User: A phenylalanine sits on a strand just past a tight turn in the target, a nucleoplasmin-like domain-containing protein from Naegleria. How does this nanobody meet it?

Target: MSTQLHLFVKELPASEEDPAKIFIKSLNSTSSEFELVFEDSTGEVDKELVLDLPLPSIARAHKIELKLVLPEVGFEKVFTFNLTDDGVYVLLDGTEGLKYKQQKTSF

Starting nanobody: QVQLQESGGGLVQAGGSLRLSCAASGRSVSDYRMGWFRQAPGTEREFVAAINPSRGRTYYADSVKGRFTISIDKAKNTVYLQMNSLKPEDTAVYYCAAAEPTDKDSLRYYWGQGTQVTVSS

The two are predicted to dock like this:
Amino acid sequence: MSTQLHLFVKELPASEEDPAKIFIKSLNSTSSEFELVFEDSTGEVDKELVLDLPLPSIARAHKIELKLVLPEVGFEKVFTFNLTDDGVYVLLDGTEGLKYKQQKTSF
Amino acid sequence: QVQLQESGGGLVQAGGSLRLSCAASGRSVSDYRMGWFRQAPGTEREFVAAINPSRGRTYYADSVKGRFTISIDKAKNTVYLQMNSLKPEDTAVYYCAAAEPTDKDSLRYYWGQGTQVTVSS
Repeated sequence: MSTQLHLFVKELPASEEDPAKIFIKSLNSTSSEFELVFEDSTGEVDKELVLDLPLPSIARAHKIELKLVLPEVGFEKVFTFNLTDDGVYVLLDGTEGLKYKQQKTSF
Repeated sequence: QVQLQESGGGLVQAGGSLRLSCAASGRSVSDYRMGWFRQAPGTEREFVAAINPSRGRTYYADSVKGRFTISIDKAKNTVYLQMNSLKPEDTAVYYCAAAEPTDKDSLRYYWGQGTQVTVSS
């Protein structure tokens, strides 16, 4: 069983030397490792990523960690949220300082 | 190892100004991405401003943009935060930070001790 994470990324600070990166880790996995899902060296990307994530059959809520690494501005943060069979929508907007939003419906 | 010491905090009335200083020792601020974070009681430490010393690029949290200015004096190995039009919501302990990449796709932070800023209404 799987569900969708909709990740909206807008103009995260980045350069060729210091790309912006986003990693995802599922906390129901025995391999507790972050996987790279987004990288940008331009700082100009505005897009939606749709990620199909496994939803374990025995759990009603599934914790996901999203690690945002912005080396161009020396910023790193891990966001934790619950993923259900309805999916989730996450916004990371870097245009006027970092804005993070999480909700159950599209932006 | 870089060591960071903040100064310049204090009590100020709303609408007032303060300038925070962060003196670095041990290594040059140019080896890092330098920044300011703040933390009010019962909250997570939040990003305020950053500067890339090599490129001069600055980046601000939305809540402080237009009111706060980060700057650097490389000769004094010191980073500043000029805070204008202060609001009670700006009350927090302000921390200077130096960040560098690690080989594990993350950043290593070095923190100062913090300086208290209190904005009265």

Expert: That is the target's F75, contacted by the binder's F37, F47 and L107. The turn before it, P71 to G74, meets all three binding loops, and the target's acidic E17 and D18 lie nearby. Numbering is sequential along each chain, not an antibody scheme. Every structure and outcome here is a computational estimate, and none has been measured.

User: Each step is compared with the best design so far. What happens with the binder substitutions D105→E and L107→Q together?

Expert: Both are in CDR3. D105 forms a salt bridge with the target's K21 and touches F23, while L107 rests against V69, P71, G74, F75 and E76, with a backbone hydrogen bond to E76. The pair is predicted to impair binding severely. No reliable pose emerges. A polar glutamine may suit the largely nonpolar patch poorly, but the two effects cannot be separated.

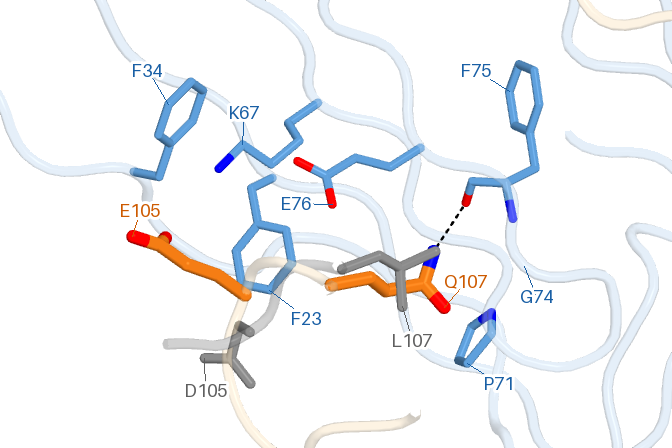
L107→Q and D105→E near the target's F23, K67 and F75, with old side chains gray, new ones orange and target residues blue. Throughout, dashed lines are the polar contacts of just the one model drawn; the text counts only contacts that most of the models share.

User: And L107→V alone?

Expert: Here the leucine spanning those five target residues is predicted to be the better fit: the substitution impairs modelled binding. Valine keeps only the contact and backbone bond with E76. It is still hydrophobic but probably too short to cover the patch.

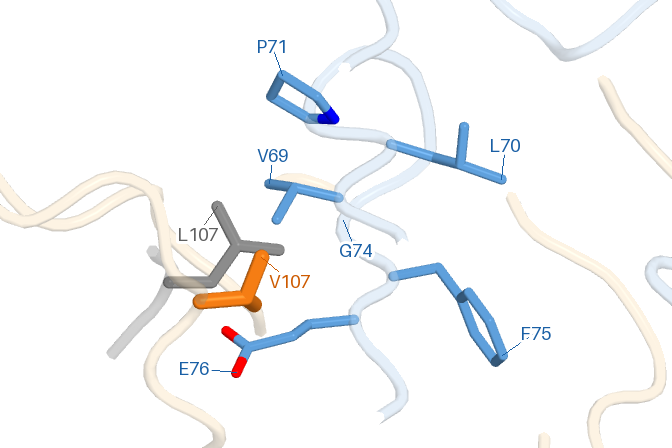
L107→V beside the target's V69, P71 and F75.

User: What about S106→L with L107→A?

Expert: The binder's S106 only grazes the target's K67, V69 and E76, next to the patch under L107. Binding is predicted to be greatly impaired, and the pose becomes uncertain. Alanine would cover even less than valine, though the leucine at 106 could also contribute.

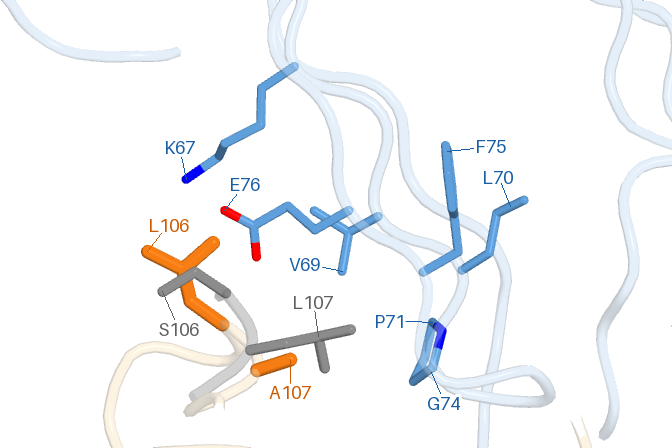
S106→L and L107→A, overlaid on the earlier pose, near the target's K67, V69 and F75.

User: How does D105→Y fare?

Expert: It replaces the aspartate that pairs with K21 and touches F23, and is predicted to impair binding. Tyrosine still meets F23, and its backbone bonds to K67, but these apparently do not make up for the lost charge pair.

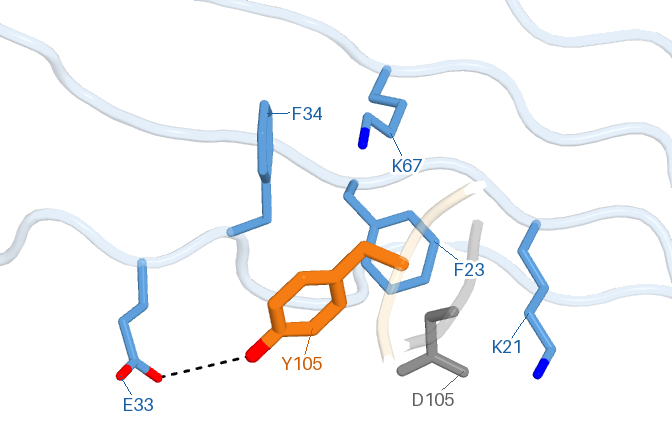
D105→Y with the target's K21, F23 and K67.

User: What does R57→S do?

Expert: R57, in CDR2, lies against the target's E72 and forms a salt bridge with it. Predicted binding is essentially unchanged. Serine hardly reaches E72, so that bridge seems dispensable, perhaps because the binder's R55 also pairs with E72. The starting design remains the best design so far.

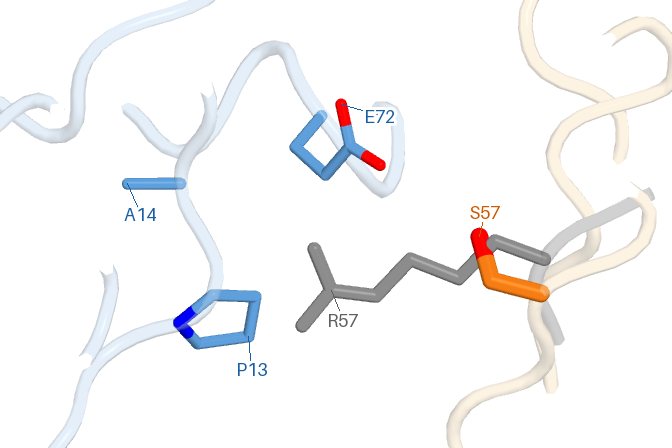
R57→S near the target's P13, A14 and E72.

User: And P101→K?

Expert: This CDR3 proline has no consistent contact with the target. The substitution is predicted to improve binding and is carried forward. Lysine forms a salt bridge with D18, hydrogen-bonds to the backbone of E17 and lies against P71. Its long, positively tipped chain seems well matched to an acidic loop beside a proline ring.

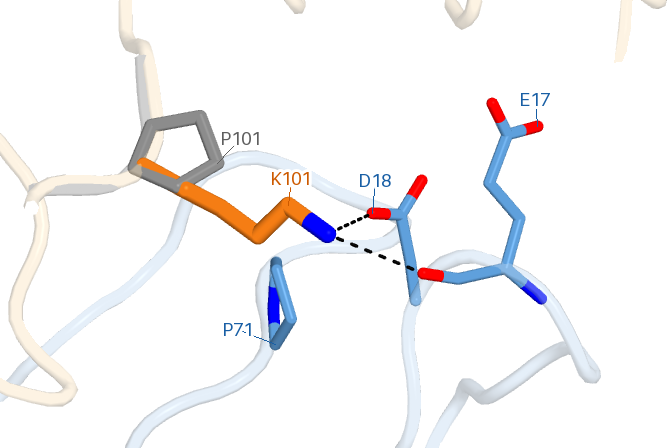
P101→K with the target's E17, D18 and P71.

User: On that design, what about D105→L?

Expert: D105 still has its K21 bridge and F23 contact. With leucine there, binding is predicted to be impaired. It touches the target's F23 and F34 but, like tyrosine, cannot pair with K21, which suggests that nonpolar contact is a poor trade for the acid.

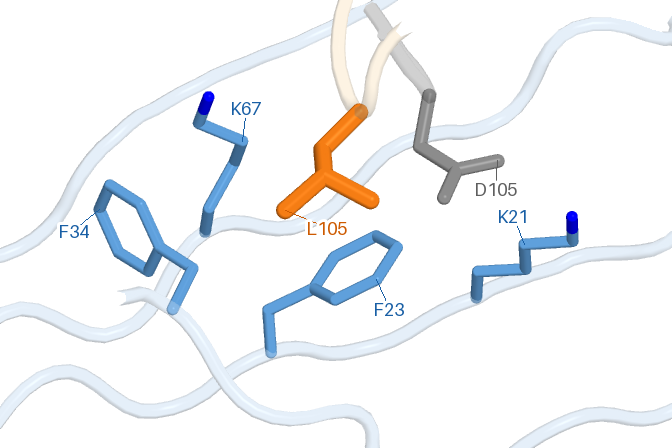
D105→L among the target's K21, F23 and F34.

User: What comes of K101→Y?

Expert: The lysine engages E17, D18 and P71, and exchanging it is predicted to impair binding sharply. Tyrosine retains only P71. A neutral ring presumably cannot stand in for the charged amine at the acidic loop.

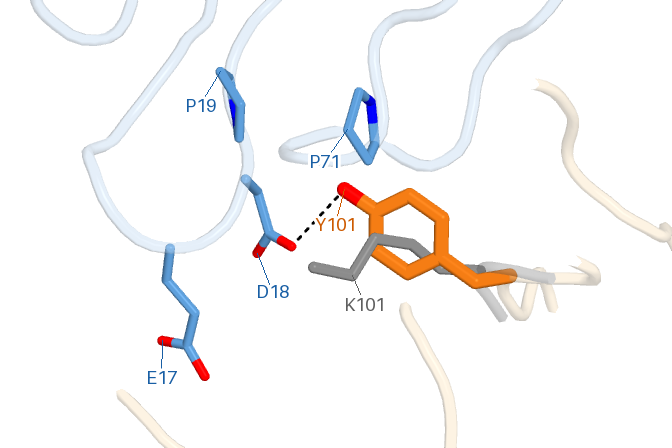
K101→Y beside the target's E17, D18 and P71.

User: And R33→V?

Expert: R33, in CDR1, forms a salt bridge with the target's D18, bonds to the backbone of E72 and touches E72, V73 and G74. Valine is predicted to improve binding, so it joins K101 in the best design so far. It keeps just the V73 and G74 contacts. With K101 already serving D18, a compact nonpolar group may fit the turn better than a second positive charge.

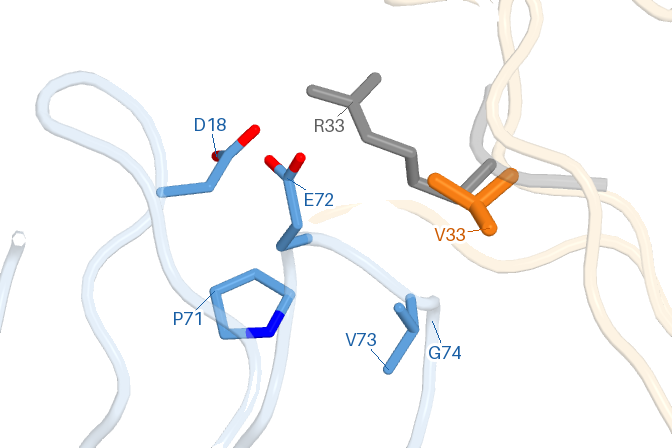
R33→V with the target's D18, V73 and G74.

User: What happens with N52→Y?

Expert: N52, in CDR2, hydrogen-bonds to the backbone of the target's E72. The change is predicted to impair binding heavily, leaving no trustworthy pose. A large ring may not fit where the small amide meets the turn.

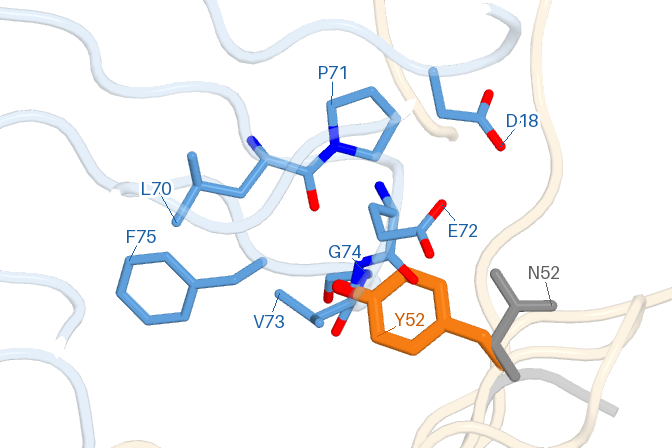
N52→Y, overlaid on the earlier pose, by the target's P71, E72 and V73.

User: How about Y109→V?

Expert: Y109, in CDR3, hydrogen-bonds to the target's backbone at G74 and E76. This step is predicted to impair binding. Valine makes no lasting contact, probably because it lacks both the reach and the hydroxyl. Small shifts elsewhere, including the binder's F47 meeting L98, do not appear to compensate.

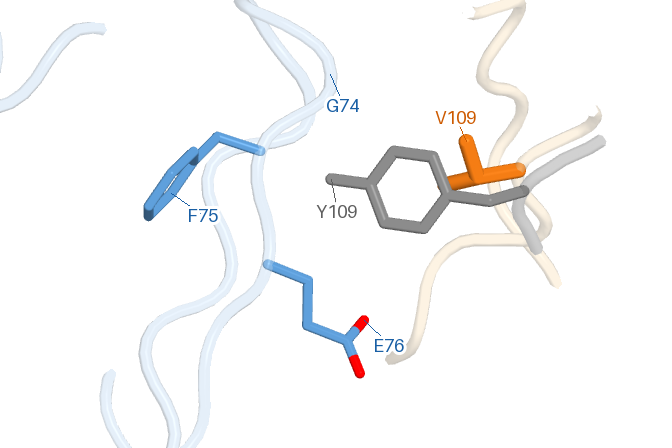
Y109→V next to the target's G74, F75 and E76.

User: And S106→D together with Y109→K?

Expert: In this design S106 hydrogen-bonds to the target's K67, and Y109 holds its two backbone bonds. Together the substitutions are predicted to impair binding badly. Aspartate forms a salt bridge with K67 but sits near the like-charged E76, and lysine keeps only the G74 bond. The binder's R55 and Y59 lose contacts too. Either substitution could be responsible.

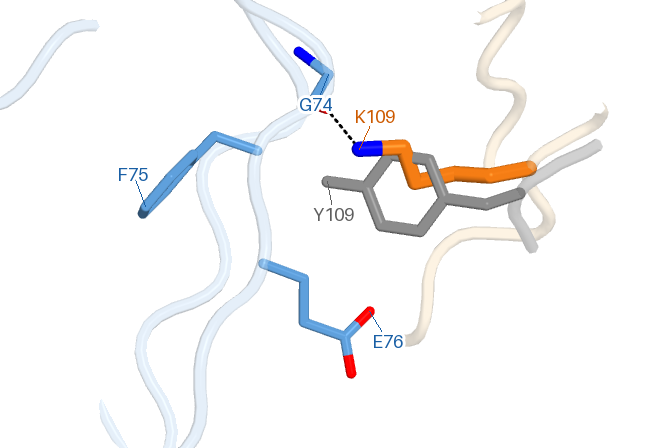
Y109→K with the target's G74, F75 and E76.

User: What does K101→V give?

Expert: Replacing the lysine that reaches E17, D18 and P71 is predicted to impair binding here. Valine, like tyrosine, touches only P71. Since a small and a large neutral residue both fall short, the polar links to the acidic loop probably matter most.

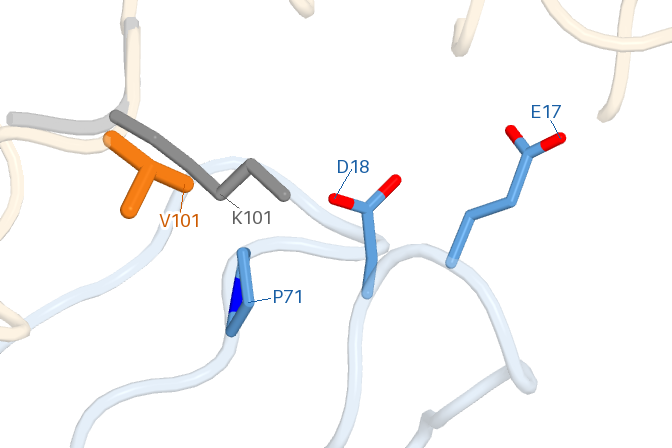
K101→V near the target's E17, D18 and P71.

User: What about Y59→W with K104→E?

Expert: Y59, in CDR2, touches the target's P13, V73 and G97 and bonds to the backbone of G94 and L98. K104, in CDR3, has no regular partner. The pair is predicted to improve binding, and both are kept. Tryptophan retains those three contacts and the G94 bond, loses the L98 bond, and now packs against L70, F75 and L98. The binder's Y60 gains a backbone bond with G97, while E104 only brushes K67. The larger ring plausibly fills a hydrophobic pocket, though this step cannot divide the credit.

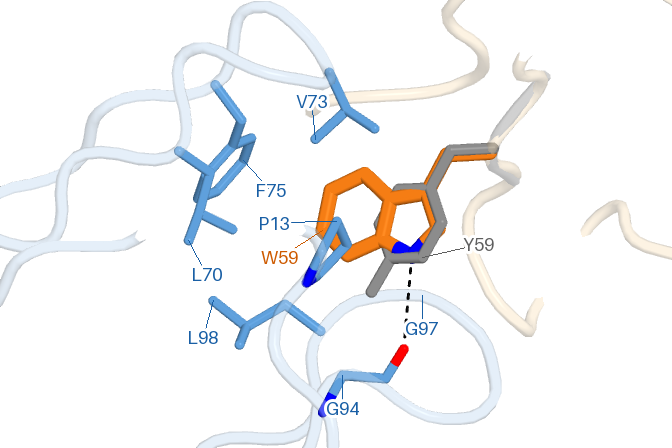
Y59→W among the target's P13, L70, V73, F75 and L98.

User: And R57→I with K101→E?

Expert: R57 now only skims the target's P13, A14, E72 and V73, while K101 still engages E17, D18 and P71. This combination is predicted to impair binding drastically, and no dependable pose is found. Glutamate would face two acids, so repulsion is a likely cause, but the isoleucine's share is unknown.

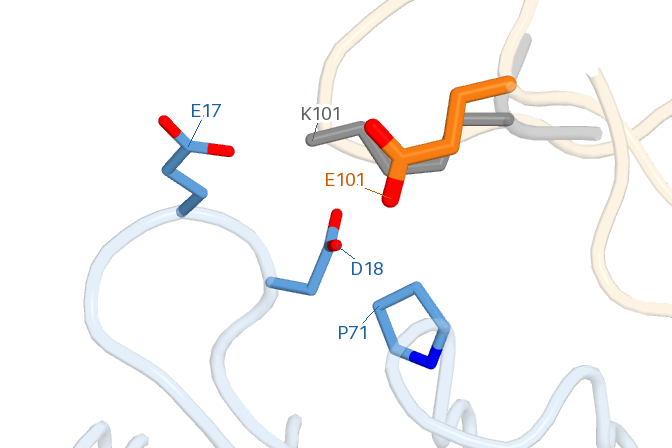
K101→E, overlaid on the earlier pose, with the target's E17, D18 and P71.

User: What is the effect of A99→I?

Expert: A99, at the start of CDR3, sits against the target's G74. Isoleucine is predicted to impair binding. It still touches G74, but the binder's A50 loses V73, W59 loses its bond to G94, and Y60 its bond to G97. The extra bulk may push the surfaces apart.

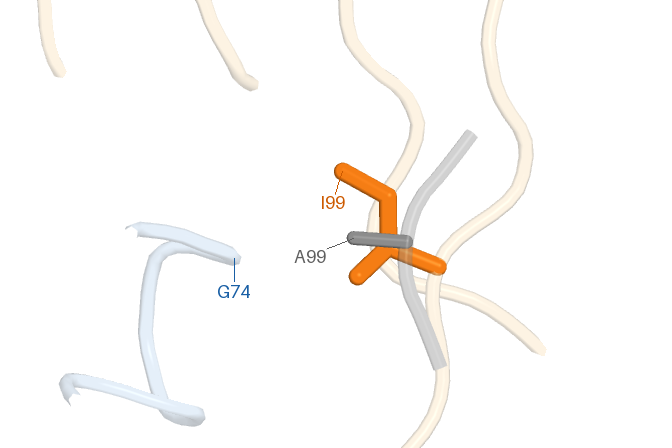
A99→I facing the target's G74.

User: And E104→G?

Expert: E104 has only its faint contact with the target's K67. Predicted binding stays about level, and the substitution is not kept. Glycine makes no stable contact, which suggests that tryptophan supplied the earlier paired gain. The binder's D105 also trades its K21 bridge for a backbone bond to K67, so that bridge is not always required; the contacts do not explain why.

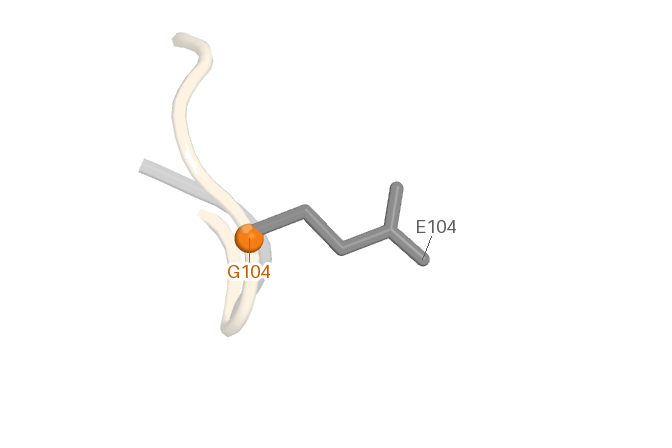
E104→G, with no target residue close enough to be drawn.

User: Which design comes out best overall, and what does this target want?

Expert: The best carries R33→V, Y59→W, P101→K and K104→E. It is predicted to bind far better than the start, with a confidently modelled interface.

Final nanobody: QVQLQESGGGLVQAGGSLRLSCAASGRSVSDYVMGWFRQAPGTEREFVAAINPSRGRTWYADSVKGRFTISIDKAKNTVYLQMNSLKPEDTAVYYCAAAEKTDEDSLRYYWGQGTQVTVSS

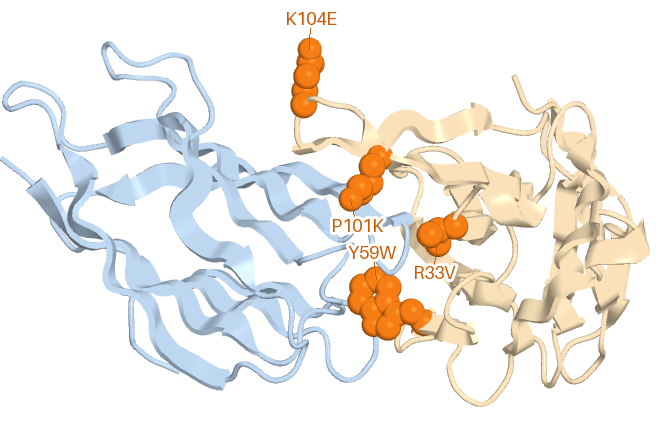
The final complex, with the target pale blue, the binder pale orange and side chains that differ from the start as orange spheres.

The predictions favor close nonpolar coverage of the target's turn and F75. On the binder, that means leucine at 107, a large aromatic at 59, apparently best as tryptophan, and compact residues at 33 and 99. Around this core they favor lysine at 101 for the target's E17 and D18, aspartate at 105 near K21, and N52 and Y109 for hydrogen bonds to the target's backbone. Positions 57 and 104 each tolerate a small residue. They disfavor shortening 107 or 109, adding bulk at 52 or 99, putting hydrophobic residues at 105, and giving up the positive charge at 101.